Interviewer: The target is an Rrf2 family transcriptional regulator from Erysipelothrix: MKLSARTRYGIAAMTYMHINDQELTTLVNIAEHLNISKIYLEQVFSSLKQANLVDAVKGPAGGYYLKSKECNMFNILNALEPSLFEKTPASTDDSIINAALCTHLYTPIDAALRETLKGIKLKEIAELIKNESGDGNMYYI

The starting minibinder is: GFEEKRRILESKHPELAKTLFDAYENGDRDGVERFLNYLLFDDDLDVSNADLNIFGQAFQEILDDFDQ

Predicted complex (target, then binder):
Amino acid sequence: MKLSARTRYGIAAMTYMHINDQELTTLVNIAEHLNISKIYLEQVFSSLKQANLVDAVKGPAGGYYLKSKECNMFNILNALEPSLFEKTPASTDDSIINAALCTHLYTPIDAALRETLKGIKLKEIAELIKNESGDGNMYYI
Amino acid sequence: GFEEKRRILESKHPELAKTLFDAYENGDRDGVERFLNYLLFDDDLDVSNADLNIFGQAFQEILDDFDQ
């Protein structure tokens, strides 16, 4: 599976926000911690906010927060990489073959992808990372 | 500095670098911003995260120069 930089950076940023577990997180802090240019994060967080995965508090003490700590990878990827969930167009060459491919190949693959992603929660990824770092001192991803 | 980043990008990614720096030299702010989005949204690019960060630093310097 090949993901755009927007998607990779969005997943990393949301994972960091969950691990860091602060009320608010600034883009400067995320940029420094993850070594991602802030100009990219500005675009990524615009997309995340539009998808209601994060929200912002304005002002000098402001920053971003996760709107839900219970989101799954389908929620995140549907917002950041919706092309993964576009249906395969019907072939124009043979309707019998195309119907069989839709029923027995394309639909099962699409269903398996969605089911797998809905089963992966962001908080579980964050917990695995915390456990592998030993004591939660590993705030850098 | 900036010229070093440009040389690195032109060496490693000559066609992407040409797109960015031609837009910059023509004063085409919209072209620079479109290229930024292209790097972020395209899922078929073969550019490492390290090189994306070099592009990001160049973007910031270019946009800052346009604002001066």

Designer: All structures and outcomes here are computed predictions, untested by experiment.

Interviewer: Do L to I at binder position 39 and L to D at 45 reduce affinity?

Designer: No, predicted affinity is about the same, so the start remains the running best. Position 39 only grazes the target either way. Binder loop residue 45 loses a backbone hydrogen bond to target K2, apparently at little cost.

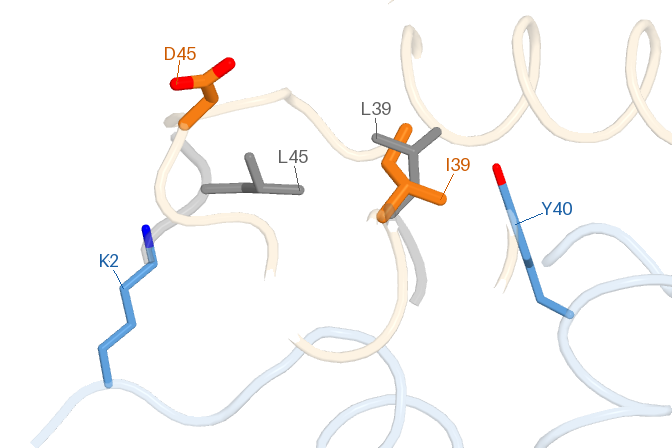
L to I at 39 and L to D at 45 with target K2 and Y40, with old side chains gray, new ones orange and target residues blue. Dashes in these pictures mark polar contacts in a single prediction; the text goes by what most predictions agree on, which may be fewer bonds.

Interviewer: Does L to I at position 52 weaken or strengthen the grip?

Designer: It greatly weakens the predicted grip. Binder L52, in helix 4, hydrogen-bonds through its backbone to target Y40, while the mutant has no reliable pose. Branching nearer the backbone may disturb that fit.

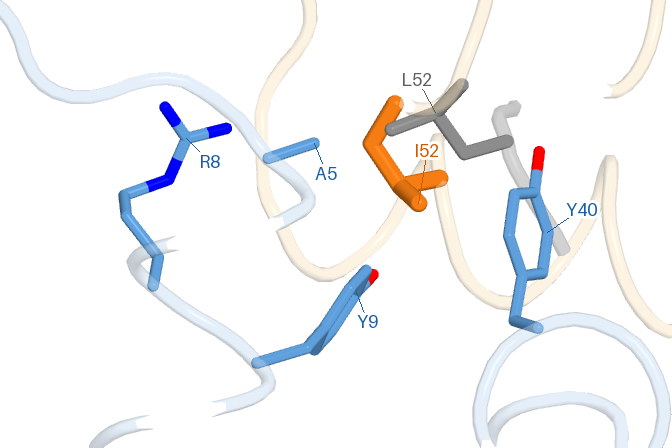
L to I at 52 with target A5, R8, Y9 and Y40.

Interviewer: Are L to M at position 40 and D to H at 43 beneficial?

Designer: No, they are predicted to be inconsequential. Binder L40, in helix 3, nestles against target A5, R6, Y9, Y40 and Q43, with backbone hydrogen bonds to A5 and R6. Methionine keeps only the R6 and Y40 contacts, but binder H43 adds a backbone hydrogen bond to target K2, perhaps compensating.

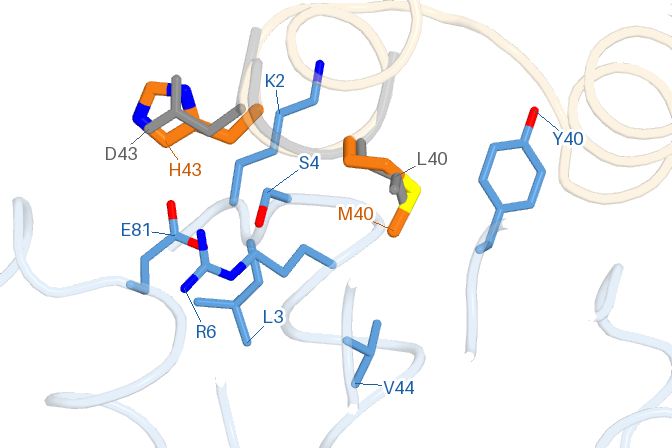
L to M at 40 and D to H at 43 with target K2, S4, R6 and Y40.

Interviewer: Where does V in place of L at position 40 stand against the running best?

Designer: Far behind in predicted binding. Leucine's contacts give way to an uncertain placement, plausibly because valine is too short to fill the site.

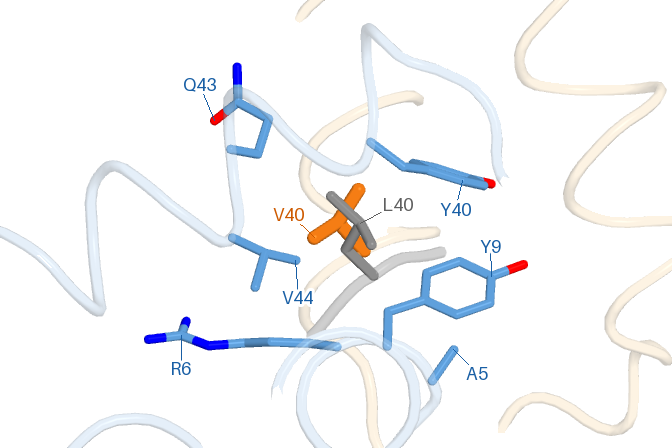
L to V at 40 with target A5, R6, Y9, Y40 and Q43.

Interviewer: Is the mutant with L to E at position 40 and L to M at 52 worse at binding?

Designer: Yes, it is predicted to be far worse. Both leucines contact target Y40, and without them no dependable complex emerges. Burying a charge at 40 is a likely cost, though neither mutation is isolated.

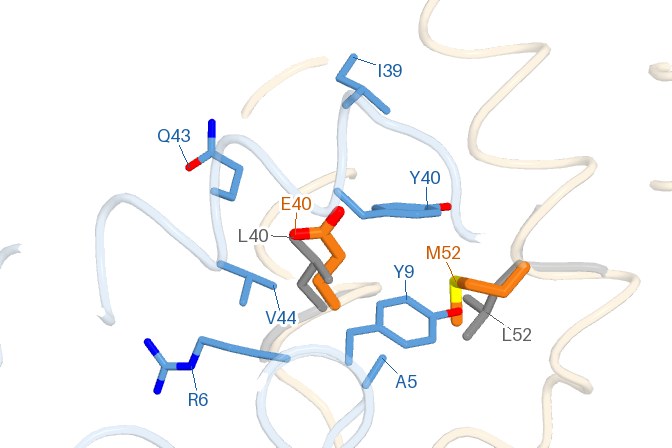
L to E at 40 and L to M at 52, laid onto the earlier pose, with target R6, Y9 and Y40.

Interviewer: Do N to Q at position 37 and N to F at 49 improve binding, or are they a liability?

Designer: They are a predicted liability. Binder N37 skims target Q43, and binder N49 hydrogen-bonds to target R8. Phenylalanine's side chain cannot make that bond, which may matter, but the mutant's pose is too uncertain to tell.

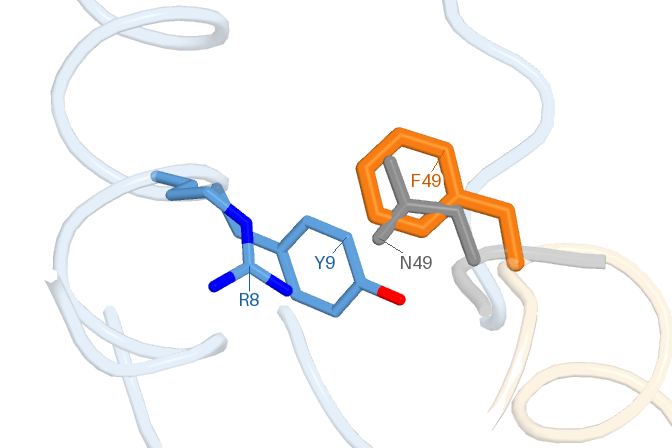
N to F at 49 with target R8 and Y9.

Interviewer: Do D to Q at position 44 and F to V at 55 reduce affinity?

Designer: Yes, predicted affinity falls sharply, with no convincing pose. Binder D44 and F55 only brush target K2 and Y40, respectively, so the contacts don't explain it.

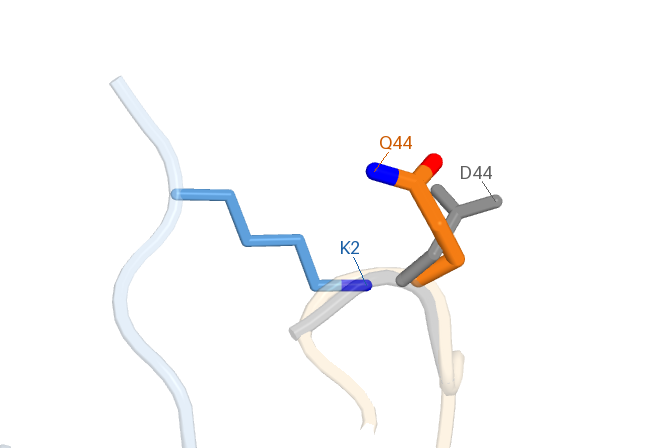
D to Q at 44 with target K2.

Interviewer: Does Q to I at position 60 weaken or strengthen the grip?

Designer: It weakens the modelled grip severely, leaving the placement unresolved. The faint contact between binder Q60 and target I39 doesn't account for that.

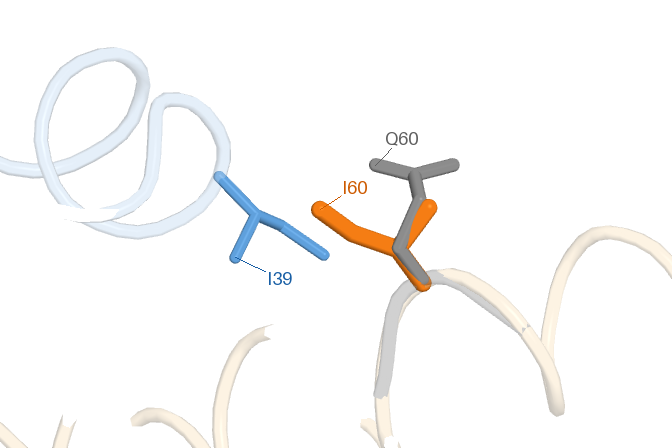
Q to I at 60, laid onto the earlier pose, with target I39.

Interviewer: Can L to V at position 36 and L to A at 40 be considered beneficial?

Designer: No, they are predicted to be highly detrimental. Binder L36 rests against target I39 and Y40, a helical turn from position 40. Shortening both leucines probably hollows out this hydrophobic patch, and no trustworthy pose remains.

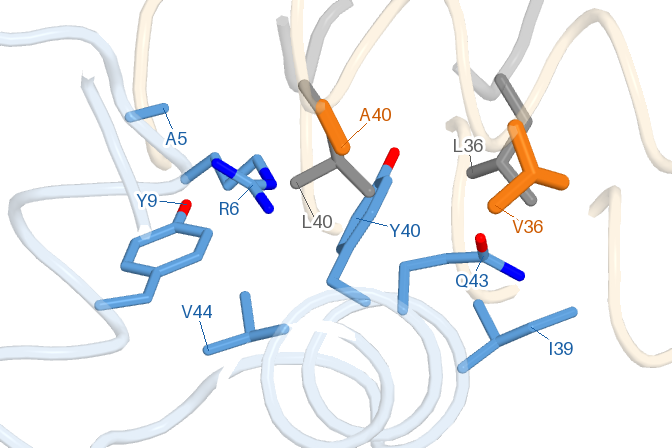
L to V at 36 and L to A at 40 with target Y9, I39, Y40 and Q43.

Interviewer: Where does L to W at position 40 leave the binder?

Designer: Far behind the running best in the predictions, without a clear docking position. Tryptophan is presumably too bulky for the space leucine fills around target Y9 and Y40.

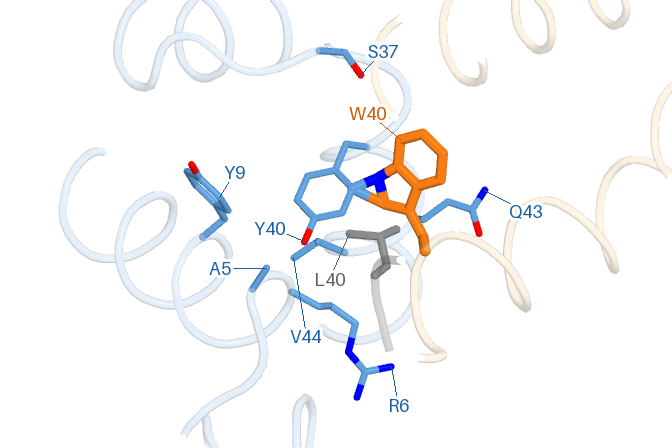
L to W at 40 with target A5, R6, Y9, Y40 and Q43.

Interviewer: Does D to P at position 43 make a worse binder?

Designer: No, it is predicted to be far better, and becomes the running best. In the binder's loop, D43 touches target S4 but sits near the like charge of target E81. Proline lies against target K2, L3 and S4. It may help by removing repulsion and stiffening the loop, and since histidine also drops the charge without a gain in its double mutant, shape may matter.

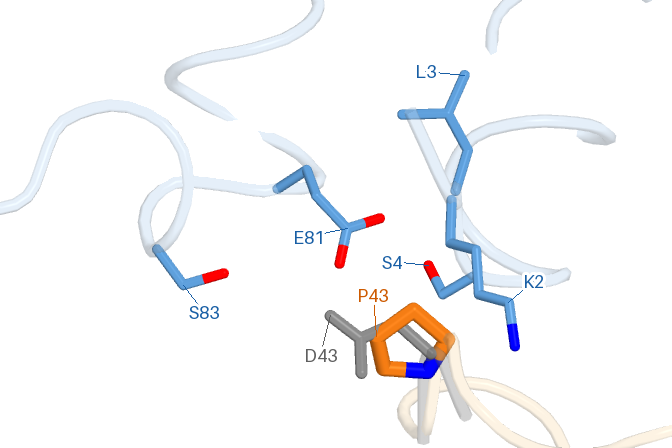
D to P at 43 with target K2, L3, S4 and E81.

Interviewer: Do L to R at position 36 and F to N at 59 help binding or hurt it?

Designer: Neither, the pair is about neutral in the predictions and isn't kept. Binder R36 retains target I39 and Y40 and adds Q43, its long stem perhaps standing in for leucine. Binder position 59 shifts from target Y40 to I39, which binder Q60 also meets, while binder L52 loses its packing against Y40.

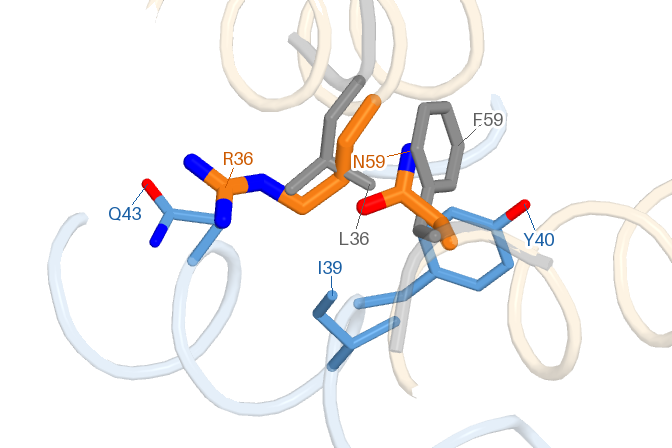
L to R at 36 and F to N at 59 with target I39, Y40 and Q43.

Interviewer: Do D to T at position 42 and L to M at 63 reduce affinity?

Designer: Yes, computed affinity drops. Neither position has much target contact before or after, so the effect may be indirect: binder P43 loses target S4 and binder F59 moves from target Y40 to I39, although binder D44 gains target K2.

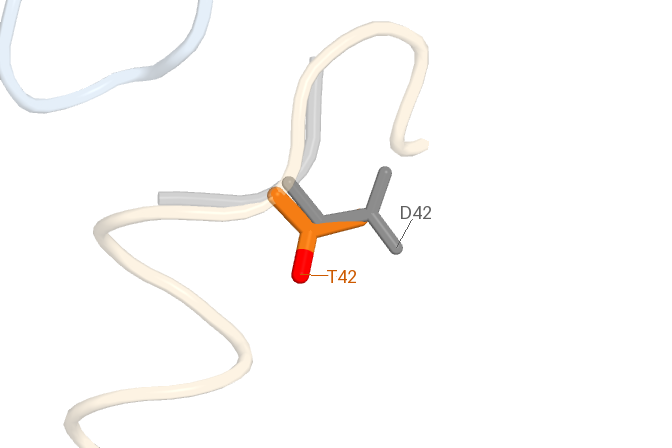
D to T at 42, with no target residue close enough to draw.

Interviewer: Do N to D at position 49 and F to I at 59 weaken or strengthen the grip?

Designer: They strengthen the predicted grip, and both join P43 in the running best. Binder N49 hydrogen-bonds to target R8 and Y9, whereas aspartate forms a salt bridge with R8 and both bonds to and leans on Y9. Position 59 gives up target Y40, but binder L39 gains it, and binder Q60 meets target I39. Charge pairing is a plausible cause, though the mutations aren't separated.

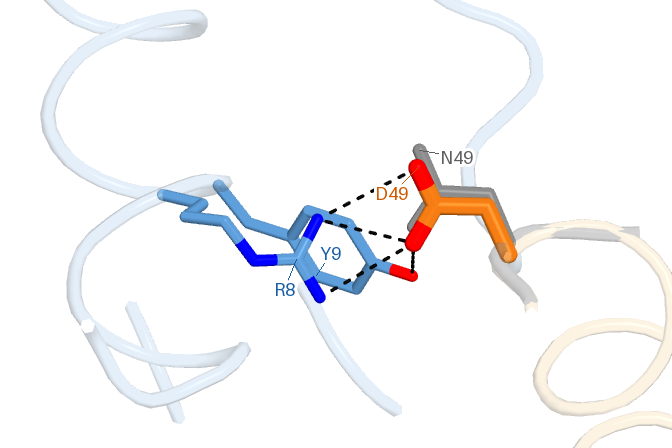
N to D at 49 with target R8 and Y9.

Interviewer: Are F to D at position 41 and D to N at 42 beneficial?

Designer: Yes, they are predicted to be beneficial, and both carry forward. Binder F41 lies against target R6, while aspartate makes a salt bridge to it, probably a better match for arginine. Binder N37 also gains a hydrogen bond to R6. Binder N42 has no lasting contact, P43 loses target L3 and S4, and Q60 loses target I39. The credit belongs to the pair.

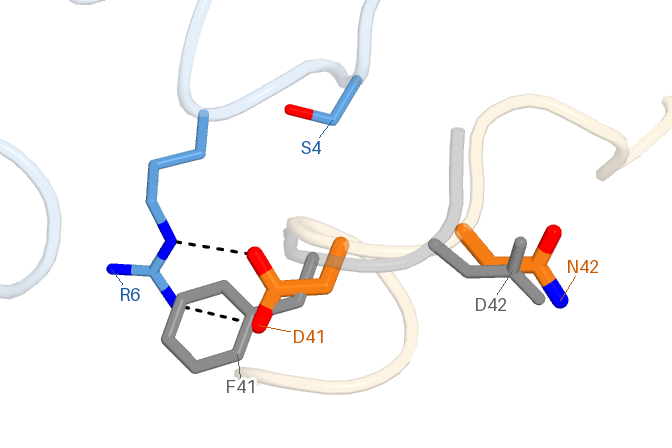
F to D at 41 and D to N at 42 with target S4 and R6.

Interviewer: Where does the mutant with P to I at position 43 and G to I at 56 stand?

Designer: Far behind the running best in predicted binding, with no credible pose. Binder P43 touches target K2, and the backbone of binder G56 hydrogen-bonds to target Y40. A looser loop or crowding of that tyrosine could be responsible.

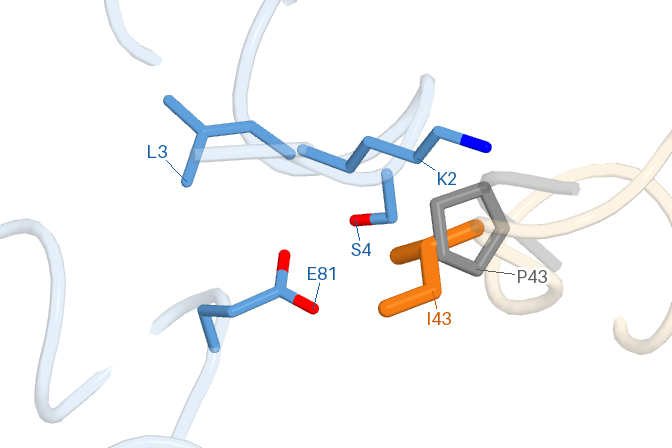
P to I at 43 with target K2, L3, S4 and E81.

Interviewer: Is binding worse with D to E at position 22 and G to M at 56?

Designer: Yes, far worse as modelled, and the pose is uncertain. Binder D22, in helix 2, has no stable target contact. That suggests a large side chain at 56 obstructs target Y40, though neither mutation of this glycine appears alone.

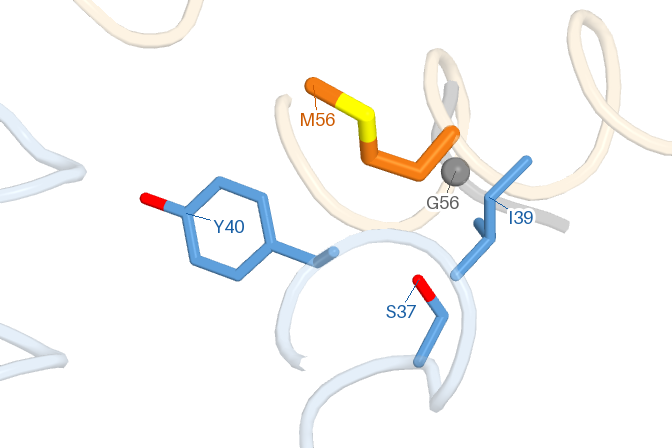
G to M at 56 with target S37, I39 and Y40.

Interviewer: Which design is best overall?

Designer: The one carrying F to D at 41, D to N at 42, D to P at 43, N to D at 49 and F to I at 59. It has a confidently modelled interface and is predicted to bind far better than the start.

Its sequence is: GFEEKRRILESKHPELAKTLFDAYENGDRDGVERFLNYLLDNPDLDVSDADLNIFGQAIQEILDDFDQ

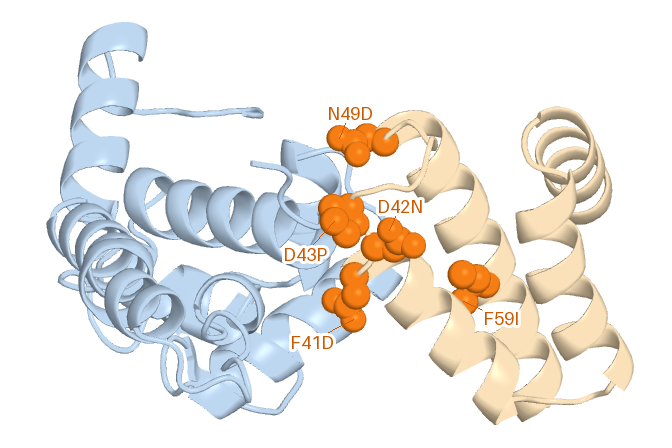
The final complex, with the target pale blue, the binder pale orange and side chains that differ from the start as orange spheres.

Interviewer: What does this target want from a binder?

Designer: The predictions favor a hydrophobic center around target Y40, built from binder leucines 36, 39, 40 and 52, with glycine at 56 apparently leaving room. Position 40 suits a medium-sized side chain unbranched near the backbone: leucine, or possibly methionine.

Around that center, they favor proline at binder position 43 and acidic side chains facing the target's positive charges: binder D41 with R6, D44 with K2 and D49 with R8. Binder N37 adds hydrogen bonds to target R6 and Q43, and binder N53 to target N35 and S37.

They disfavor valine or tryptophan at 40 and isoleucine at 52 or 60. Double mutants also caution, less directly, against alanine or glutamate at 40, phenylalanine at 49, bulk at 56, and glutamine at 44 combined with valine at 55.